# Editing a minibinder against Urechis hemoglobin F-I

The target is hemoglobin F-I from Urechis: MGLTTAQIKAIQDHWFLNIKGCLQAAADSIFFKYLTAYPGDLAFFHKFSSVPLYGLRSNPAYKAQTLTVINYLDKVVDALGGNAGALMKAKVPSHDAMGITPKHFGQLLKLVGGVFQEEFSADPTTVAAWGDAAGVLVAAMK

The starting design is an 88-residue minibinder: SNAERIEEIKEALKNPEEIPDDELSSMIRFVINRIKDLEIKKKLKQKYKELLKKSGEEKLRDGIELARELLEVYKEDKEENGGDDDDQ

Computed backbone of the complex, before any changes:
Amino acid sequence: MGLTTAQIKAIQDHWFLNIKGCLQAAADSIFFKYLTAYPGDLAFFHKFSSVPLYGLRSNPAYKAQTLTVINYLDKVVDALGGNAGALMKAKVPSHDAMGITPKHFGQLLKLVGGVFQEEFSADPTTVAAWGDAAGVLVAAMK
Amino acid sequence: SNAERIEEIKEALKNPEEIPDDELSSMIRFVINRIKDLEIKKKLKQKYKELLKKSGEEKLRDGIELARELLEVYKEDKEENGGDDDDQ
């Protein structure tokens, strides 16, 4: 169950035009949406696990972590239709050591389309493509 | 590497009518992303955004022209900003 060339183009065009120049802001919004939906998962992030949700977006450790994640996702987006699955699979060992599973990755990735629709000008085609991409990318991790 | 991809793009542009639309888009995005001068990059992103509003033969023709312009801009940007290629 791969992505179609049209889905990949939609994701990559939107990313190129709207996300690539705003990586920090996009990362912060995605992670904030995720941690608001799954507040128990804040415990995974020891450097800011004691920070209340309302303080996260101004917290330097939070911002450094979200930027690190989206810089990797940037590589994954560039590799859609190629080795994006291998890039996702490569993150399994380090995250498994933290107790972070492919299910957690899926929970985060399923929120991306909505964040992009609400805050970063994604159209419905791009949002739907991200929904499918979340499934494809998580499947590569299992 | 960046250099290998640039040569592939140059080769593909010898027969530009054979390039699928999604491949041409990928080539354009690849080159723009590797422009270091931020004001030039911003202008080229806007050109690509305007290209996406077009269709048919106009889009193909203008897309090919943009890709060729990008190769020239990339060469000048690399010379002025000391670009390094990806390690291989």
């Amino acid at each position: 169950m791969g992505l179609t060339t049209a889905q990949i183009k939609a994701i990559q065009d939107h990313w190129f035009l709207n996300i690539k120049g705003c990586l920090q802001a996009a990362a912060d919004s995605i992670f904030f949406k995720y941690l608001t939906a799954y507040p128990g998962d804040l415990a995974f992030f020891h450097k800011f696990s004691s920070v209340p949700l309302y303080g996260l977006r101004s917290n330097p450790a939070y911002k450094a972590q979200t930027l690190t994640v989206i810089n990797y996702l940037d590589k994954v987006v560039d590799a859609l239709g190629g080795n994006a699955g291998a890039l996702m699979k490569a993150k399994v060992p380090s995250h498994d050591a933290m107790g972070i599973t492919p299910k957690h990755f899926g929970q985060l990735l399923k929120l991306v389309g909505g964040v992009f629709q609400e805050e970063f000008s994604a159209d419905p085609t791009t949002v739907a493509a991200w929904g499918d991409a979340a499934g494809v990318l998580v499947a590569a991790m299992k | 590497s960046n250099a290998e991809r640039i040569e592939e793009i140059k080769e593909a542009l010898k027969n530009p009518e054979e390039i699928p639309d999604d491949e041409l888009s990928s080539m354009i995005r690849f080159v723009i992303n590797r422009i270091k001068d931020l004001e030039i990059k911003k202008k080229l992103k806007q050109k690509y955004k305007e290209l996406l509003k077009k269709s048919g033969e106009e889009k193909l023709r203008d897309g090919i022209e943009l890709a060729r312009e990008l190769l020239e801009v990339y060469k000048e940007d690399k010379e002025e900003n000391g670009g390094d290629d990806d390690d291989q």

The site is a mostly helical patch near the target's N-terminus. It combines nonpolar I8, F16 and L17 with polar T5 and Q12 and charged K9 and D13, while K20 and G81 lie in loops. The binder faces it mainly with helices 2 and 3.

All structures and binding effects here come from a computer model, not from measurement. Each variant is compared with the parent sequence, the best design up to that point.

## N33A

Binder N33, in helix 2, rests against target F16. What happens when it shrinks to alanine?

Result: The variant is predicted to bind far worse, with no reliable placement on the target. Alanine may be too short to support the ring.

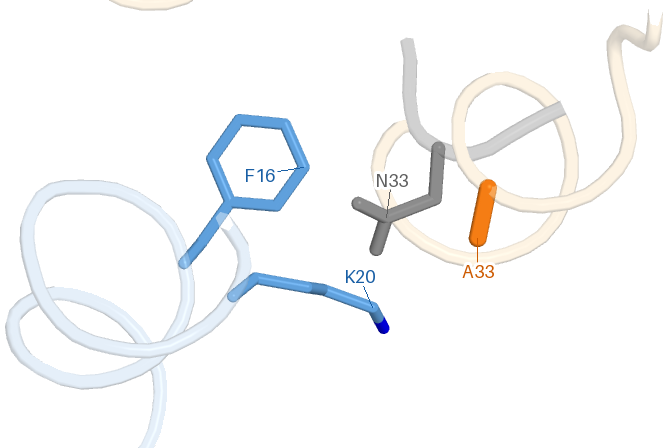
N33A is shown near target F16 and K20, with the old side chain gray, the new one orange and target residues blue. In every panel, a dashed line is a polar contact in that particular model; the text counts only contacts that most of the models share.

## D22Y

Binder D22, also in helix 2, touches target T5. How does tyrosine fare here?

Result: The modelled interaction gets stronger, and D22Y joins the parent sequence. Y22 still touches T5, and its ring probably offers more packing surface than a short, charged aspartate.

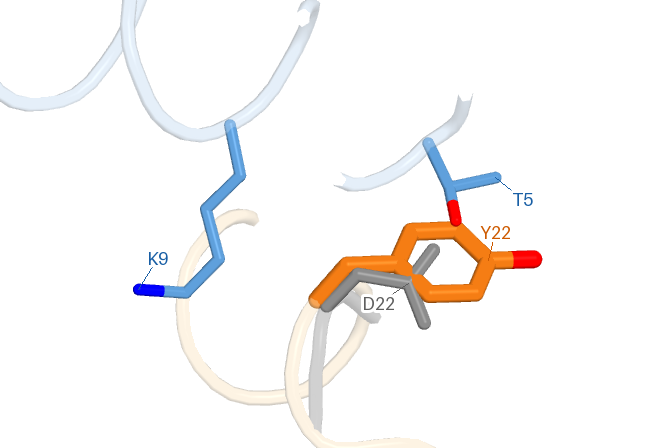
D22Y appears with target T5 and K9.

## Y48Q

In helix 3, binder Y48 hydrogen-bonds to target D13 and lies against both D13 and F16. What does glutamine do in its place?

Result: The edit is expected to hurt badly, and no dependable complex emerges. Glutamine can form hydrogen bonds, but likely lacks the reach and flat surface to serve both partners.

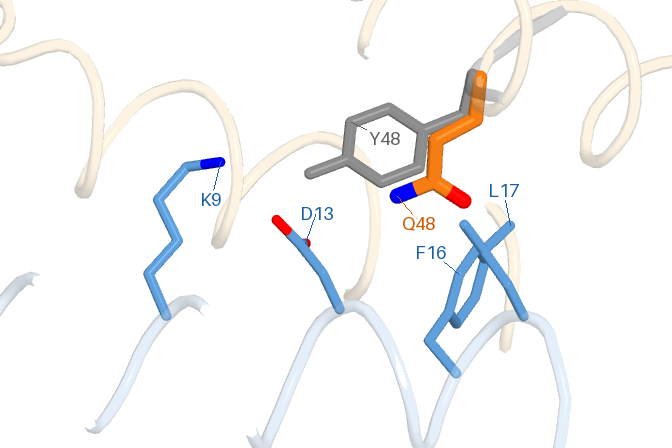
Y48Q is overlaid on the earlier pose beside target K9, D13, F16 and L17.

## K45L

Binder K45, in helix 3, contacts target F16 and hydrogen-bonds to its backbone. How does nonpolar leucine compare?

Result: Predicted binding is much weaker, and the binder's position becomes uncertain. Leucine's side chain cannot donate that hydrogen bond, a plausible cause.

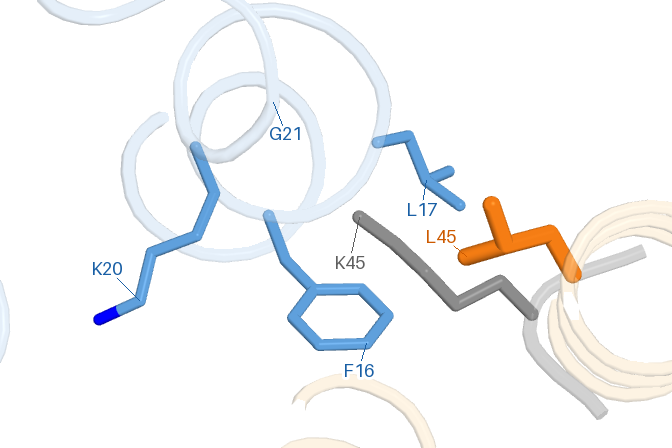
K45L is drawn with target F16, L17, K20 and G21.

## K45P

What if proline replaces the same F16-contacting lysine?

Result: This variant is far inferior by the score and has no convincing bound arrangement. Proline also removes the amino group that reaches the target's backbone, and it may distort helix 3 as well.

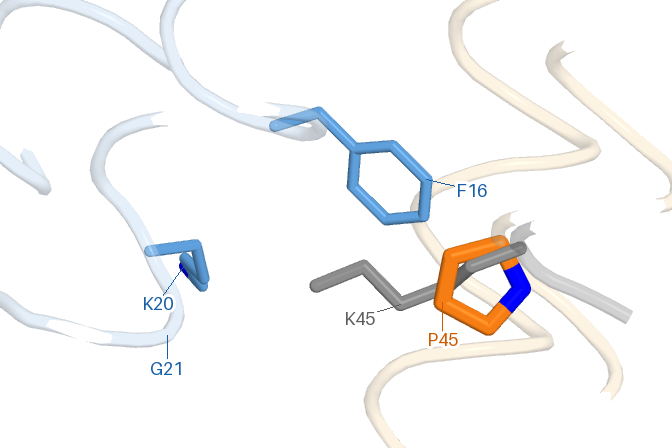
K45P sits near target F16, K20 and G21.

## R29E

From helix 2, binder R29 forms a salt bridge with target D13, hydrogen-bonds to Q12, and leans on Q12 and F16. What follows from reversing its charge?

Result: The modelled interaction gets far weaker, without a trustworthy pose. Glutamate presumably turns attraction to D13 into repulsion.

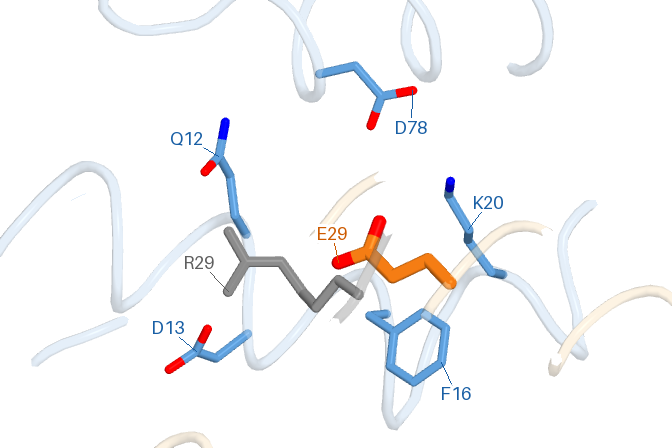
R29E is shown with target Q12, D13, F16, K20 and D78.

## R29N

How does neutral asparagine serve where arginine meets target Q12, D13 and F16?

Result: It is predicted to bind much worse, and the model cannot place it reliably. Avoiding a negative charge seems insufficient, which points to arginine's length, its positive charge or both.

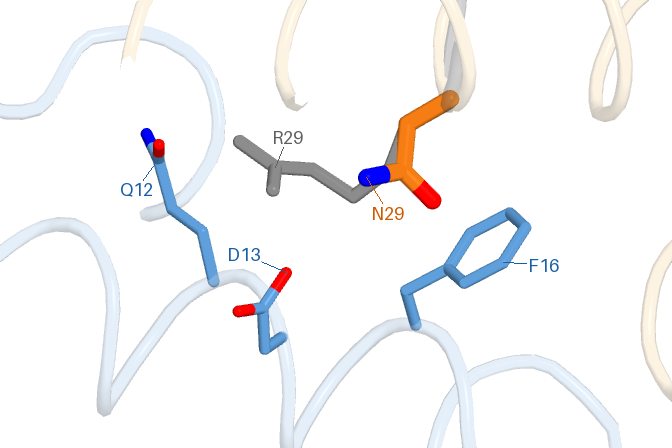
R29N is laid onto the earlier pose near target Q12, D13 and F16.

## N33W

Binder N33 borders target F16. What does a large aromatic side chain do there?

Result: Tryptophan is expected to hurt greatly, leaving no clear binding geometry. Since alanine also fares poorly, the space may suit something close to asparagine in size or polarity.

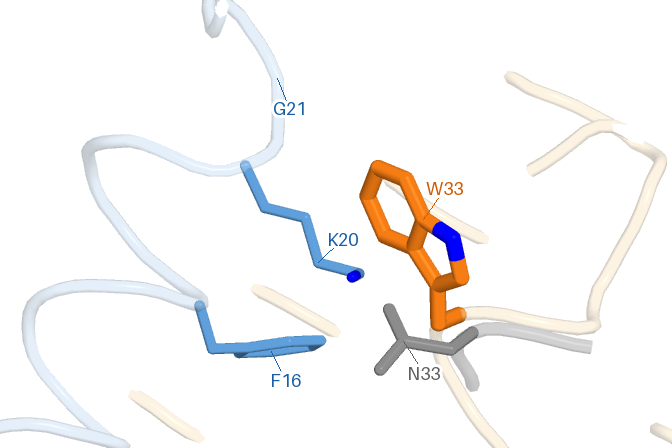
N33W appears beside target F16, K20 and G21.

## P20S

Binder P20 lies in a loop and makes no lasting contact with the target. Does a change to serine matter?

Result: The variant is predicted to bind more tightly, so P20S is carried forward. S20 has no consistent target partner either, but binder Y22 gains contact with target I8. A more flexible loop may let the tyrosine settle against that nonpolar residue.

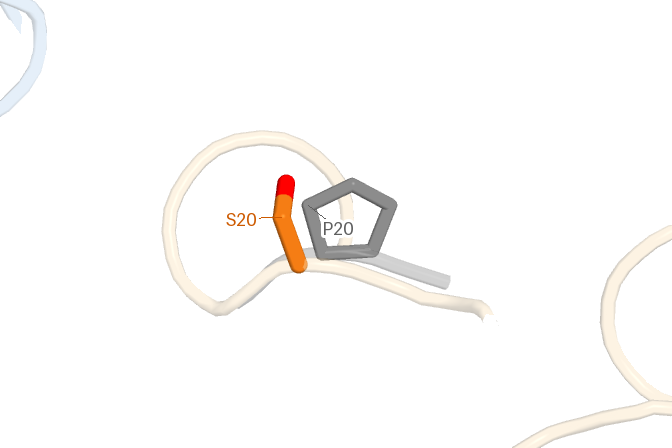
P20S is shown with no target residue close enough to draw.

## R29A

What happens when alanine replaces binder R29, the partner of target Q12, D13 and F16?

Result: By the score the variant is far inferior, and its placement is unresolved. A methyl group can make neither the salt bridge nor the hydrogen bond, which likely explains the loss.

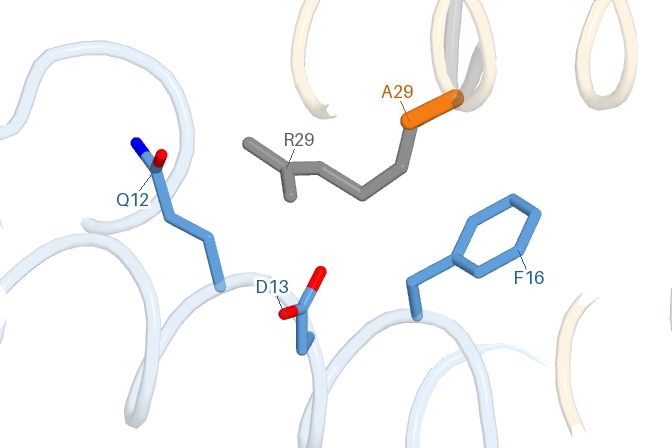
R29A is superimposed on the earlier pose with target Q12, D13 and F16.

## R29Q

Glutamine is polar and one carbon longer than asparagine. How does it handle arginine's place among target Q12, D13 and F16?

Result: The variant is predicted to bind much more weakly. Q29 hydrogen-bonds to D13 and touches F16, but the salt bridge and the contact with Q12 are gone. A neutral hydrogen bond apparently cannot make up for them.

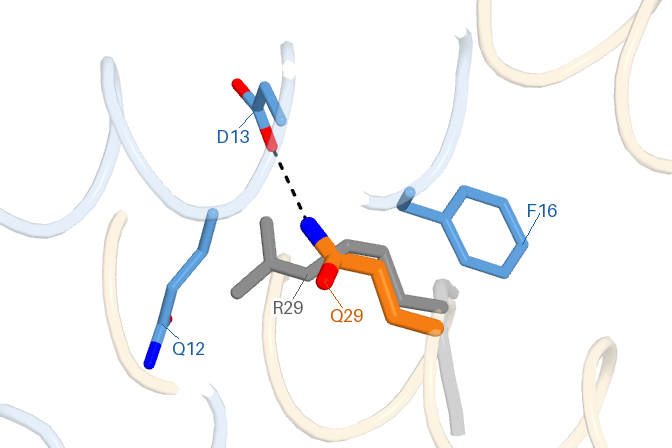
R29Q faces target Q12, D13 and F16.

## Y48W

Binder Y48 lies across target D13 and F16, hydrogen-bonding to the aspartate. What does a larger ring system change?

Result: The modelled interaction weakens sharply. W48 touches target D13, F16 and L17, and binder S25 gains a hydrogen bond to D13, but position 48 loses its own. Taken with Y48Q, this suggests that the site favors a ring together with a well-placed hydroxyl.

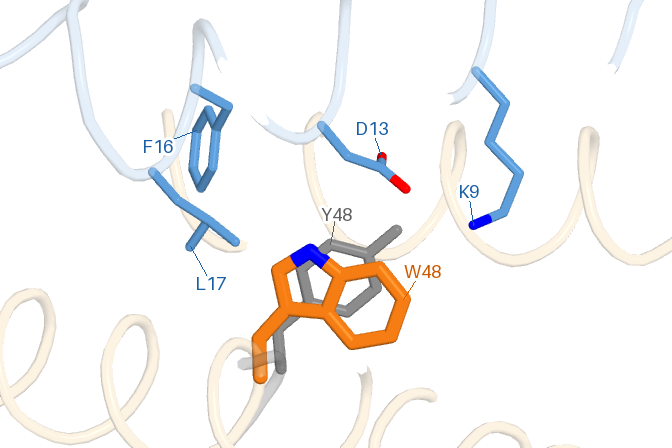
Y48W is drawn beside target K9, D13, F16 and L17.

## L52K

Binder L52, in helix 3, sits against the negatively charged target D13. What is the effect of a positive charge here?

Result: Lysine is expected to hurt substantially. K52 forms a salt bridge with D13 and touches L17, but also comes close to the positive target K9. Elsewhere, binder Y22 gains a hydrogen bond to target Q12, while binder S25 loses its packing against K9. Repulsion and lost packing may outweigh the gains.

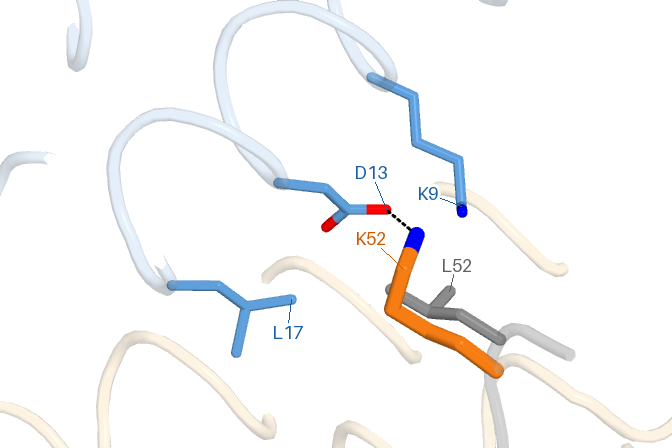
L52K appears with target K9, D13 and L17.

## S25T

In the parent sequence, S25 of helix 2 touches target K9 and hydrogen-bonds to it. What does threonine's extra methyl group do?

Result: The variant is predicted to bind far worse. T25 still touches K9 but loses the hydrogen bond, and binder D21 loses its salt bridge to K9, although binder Y22 gains a hydrogen bond to target Q12. The branched side chain may nudge the lysine away from its polar partners.

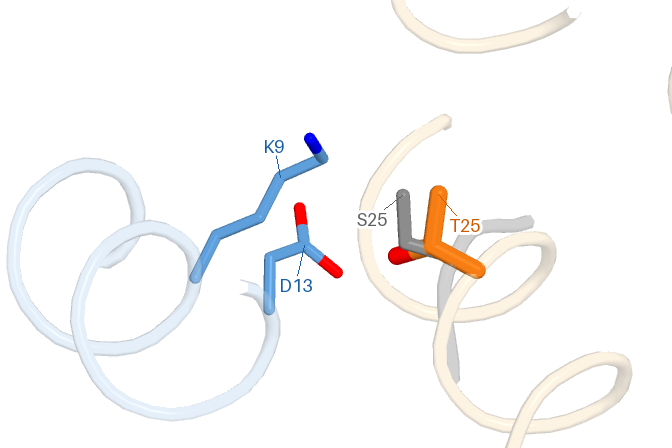
S25T is shown next to target K9 and D13.

## R29S

How does a small hydroxyl side chain fare where binder R29 engages target Q12, D13 and F16?

Result: Serine is much inferior by the score, with no well-defined complex. Like the other replacements here, it lacks the long, positive side chain that seems necessary to span these residues.

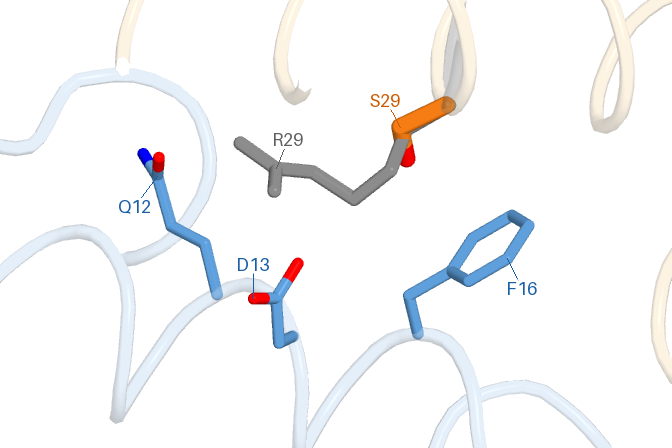
R29S is placed on the earlier pose beside target Q12, D13 and F16.

## K49W

Binder K49, in helix 3, rests on target L17. How does tryptophan pair with that nonpolar neighbor?

Result: Computed binding becomes far weaker, and the docking is uncertain. Lysine's slender, flexible chain may fit where a rigid double ring cannot.

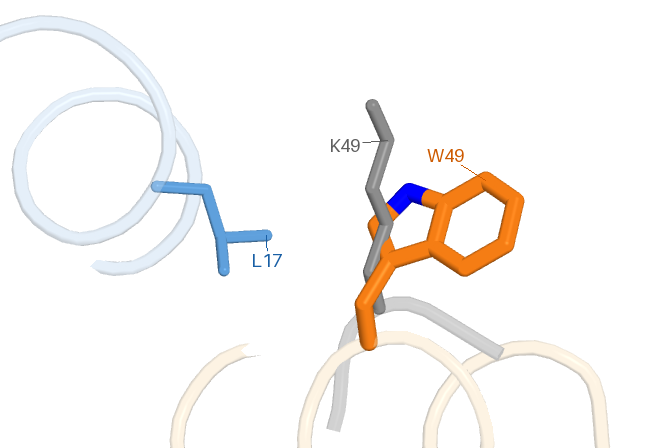
K49W is drawn with target L17.

## I19L

Binder I19 is a loop residue without a regular target partner. Does its isomer leucine make a difference?

Result: The edit is expected to help, and I19L enters the parent sequence. L19 makes no persistent target contact, but binder Y22 gains a hydrogen bond to target Q12, perhaps through a shift in the loop. That bond also appears with L52K and S25T, so it does not guarantee a better prediction.

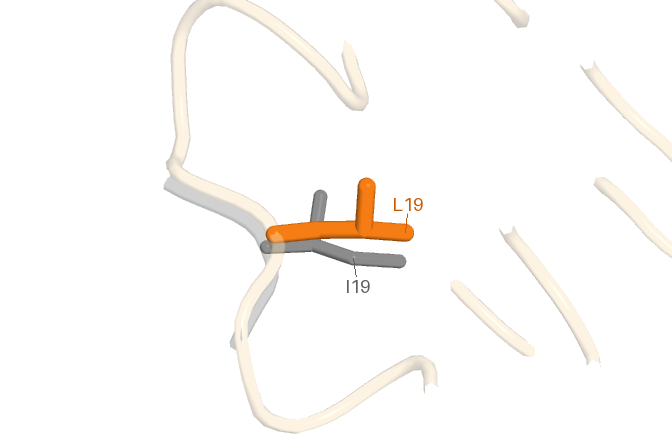
I19L is pictured with no target residue in drawing range.

## L60A

Binder L60, in helix 4, has no sustained contact with the target. What comes of trimming it to alanine?

Result: Predicted binding is about the same, and the edit is not kept. A60 likewise has no steady partner on the target, which probably explains the indifference.

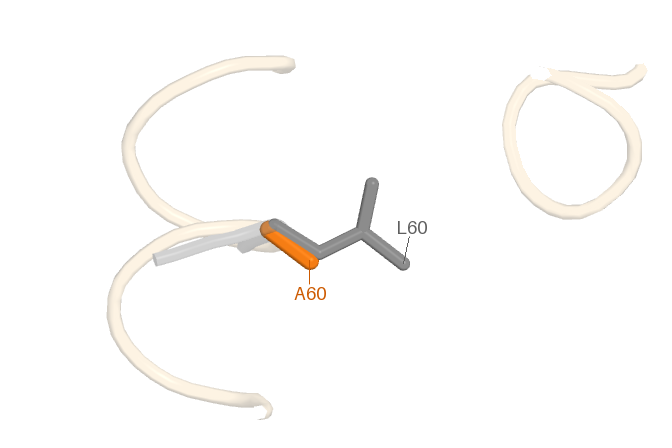
L60A appears without any nearby target residue.

## E76K

Binder E76, further along helix 4, also lacks a stable target contact. Does reversing its charge have an effect?

Result: The modelled interaction is essentially unchanged, so the parent sequence keeps E76. K76 picks up no lasting contact and is presumably too far from the site to matter.

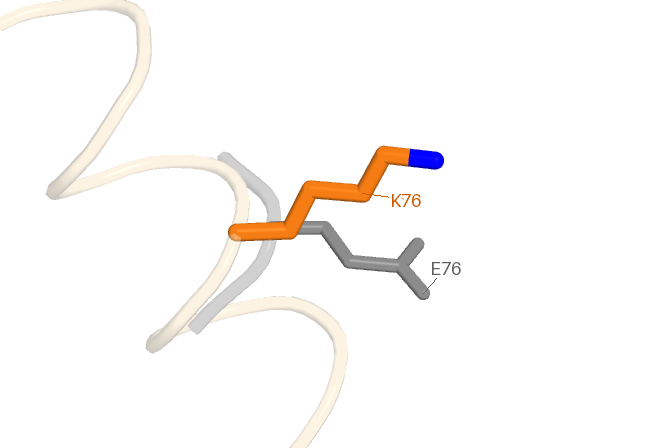
E76K is shown with no target residue near enough to include.

## The final design

The best design carries I19L, P20S and D22Y, and is predicted to bind far better than the start, with a confidently modelled interface.

Its sequence is: SNAERIEEIKEALKNPEELSDYELSSMIRFVINRIKDLEIKKKLKQKYKELLKKSGEEKLRDGIELARELLEVYKEDKEENGGDDDDQ

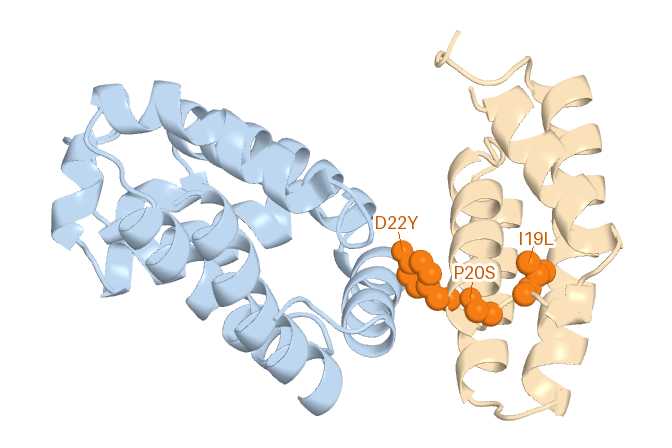
The final complex shows the target in pale blue and the binder in pale orange, with side chains that differ from the start as orange spheres.

## What this target wants

The predictions favor a binder that surrounds target F16 while satisfying the polar groups beside it. That means arginine at binder position 29 to reach Q12 and D13, tyrosine at 48 to supply a ring and a hydrogen bond to D13, and lysine at 45 to bond with the F16 backbone. Binder I32 and N33 complete the packing around F16, while K49 covers target L17 and L52 lies against D13.

Nearby, the predictions favor tyrosine at binder position 22, which ends up against target I8 and K9 and hydrogen-bonded to Q12. Leucine at 19 and serine at 20 appear to help indirectly, possibly by positioning that ring. A small serine at 25 seems to preserve the salt bridge between binder D21 and target K9.

The changes to avoid, by these predictions, are shortening R29 or removing its positive charge, giving up the hydrogen bonds at 45 and 48, shrinking 33 to alanine, branching at 25, placing tryptophan at 33, 48 or 49, and adding a positive charge at 52, close to target K9.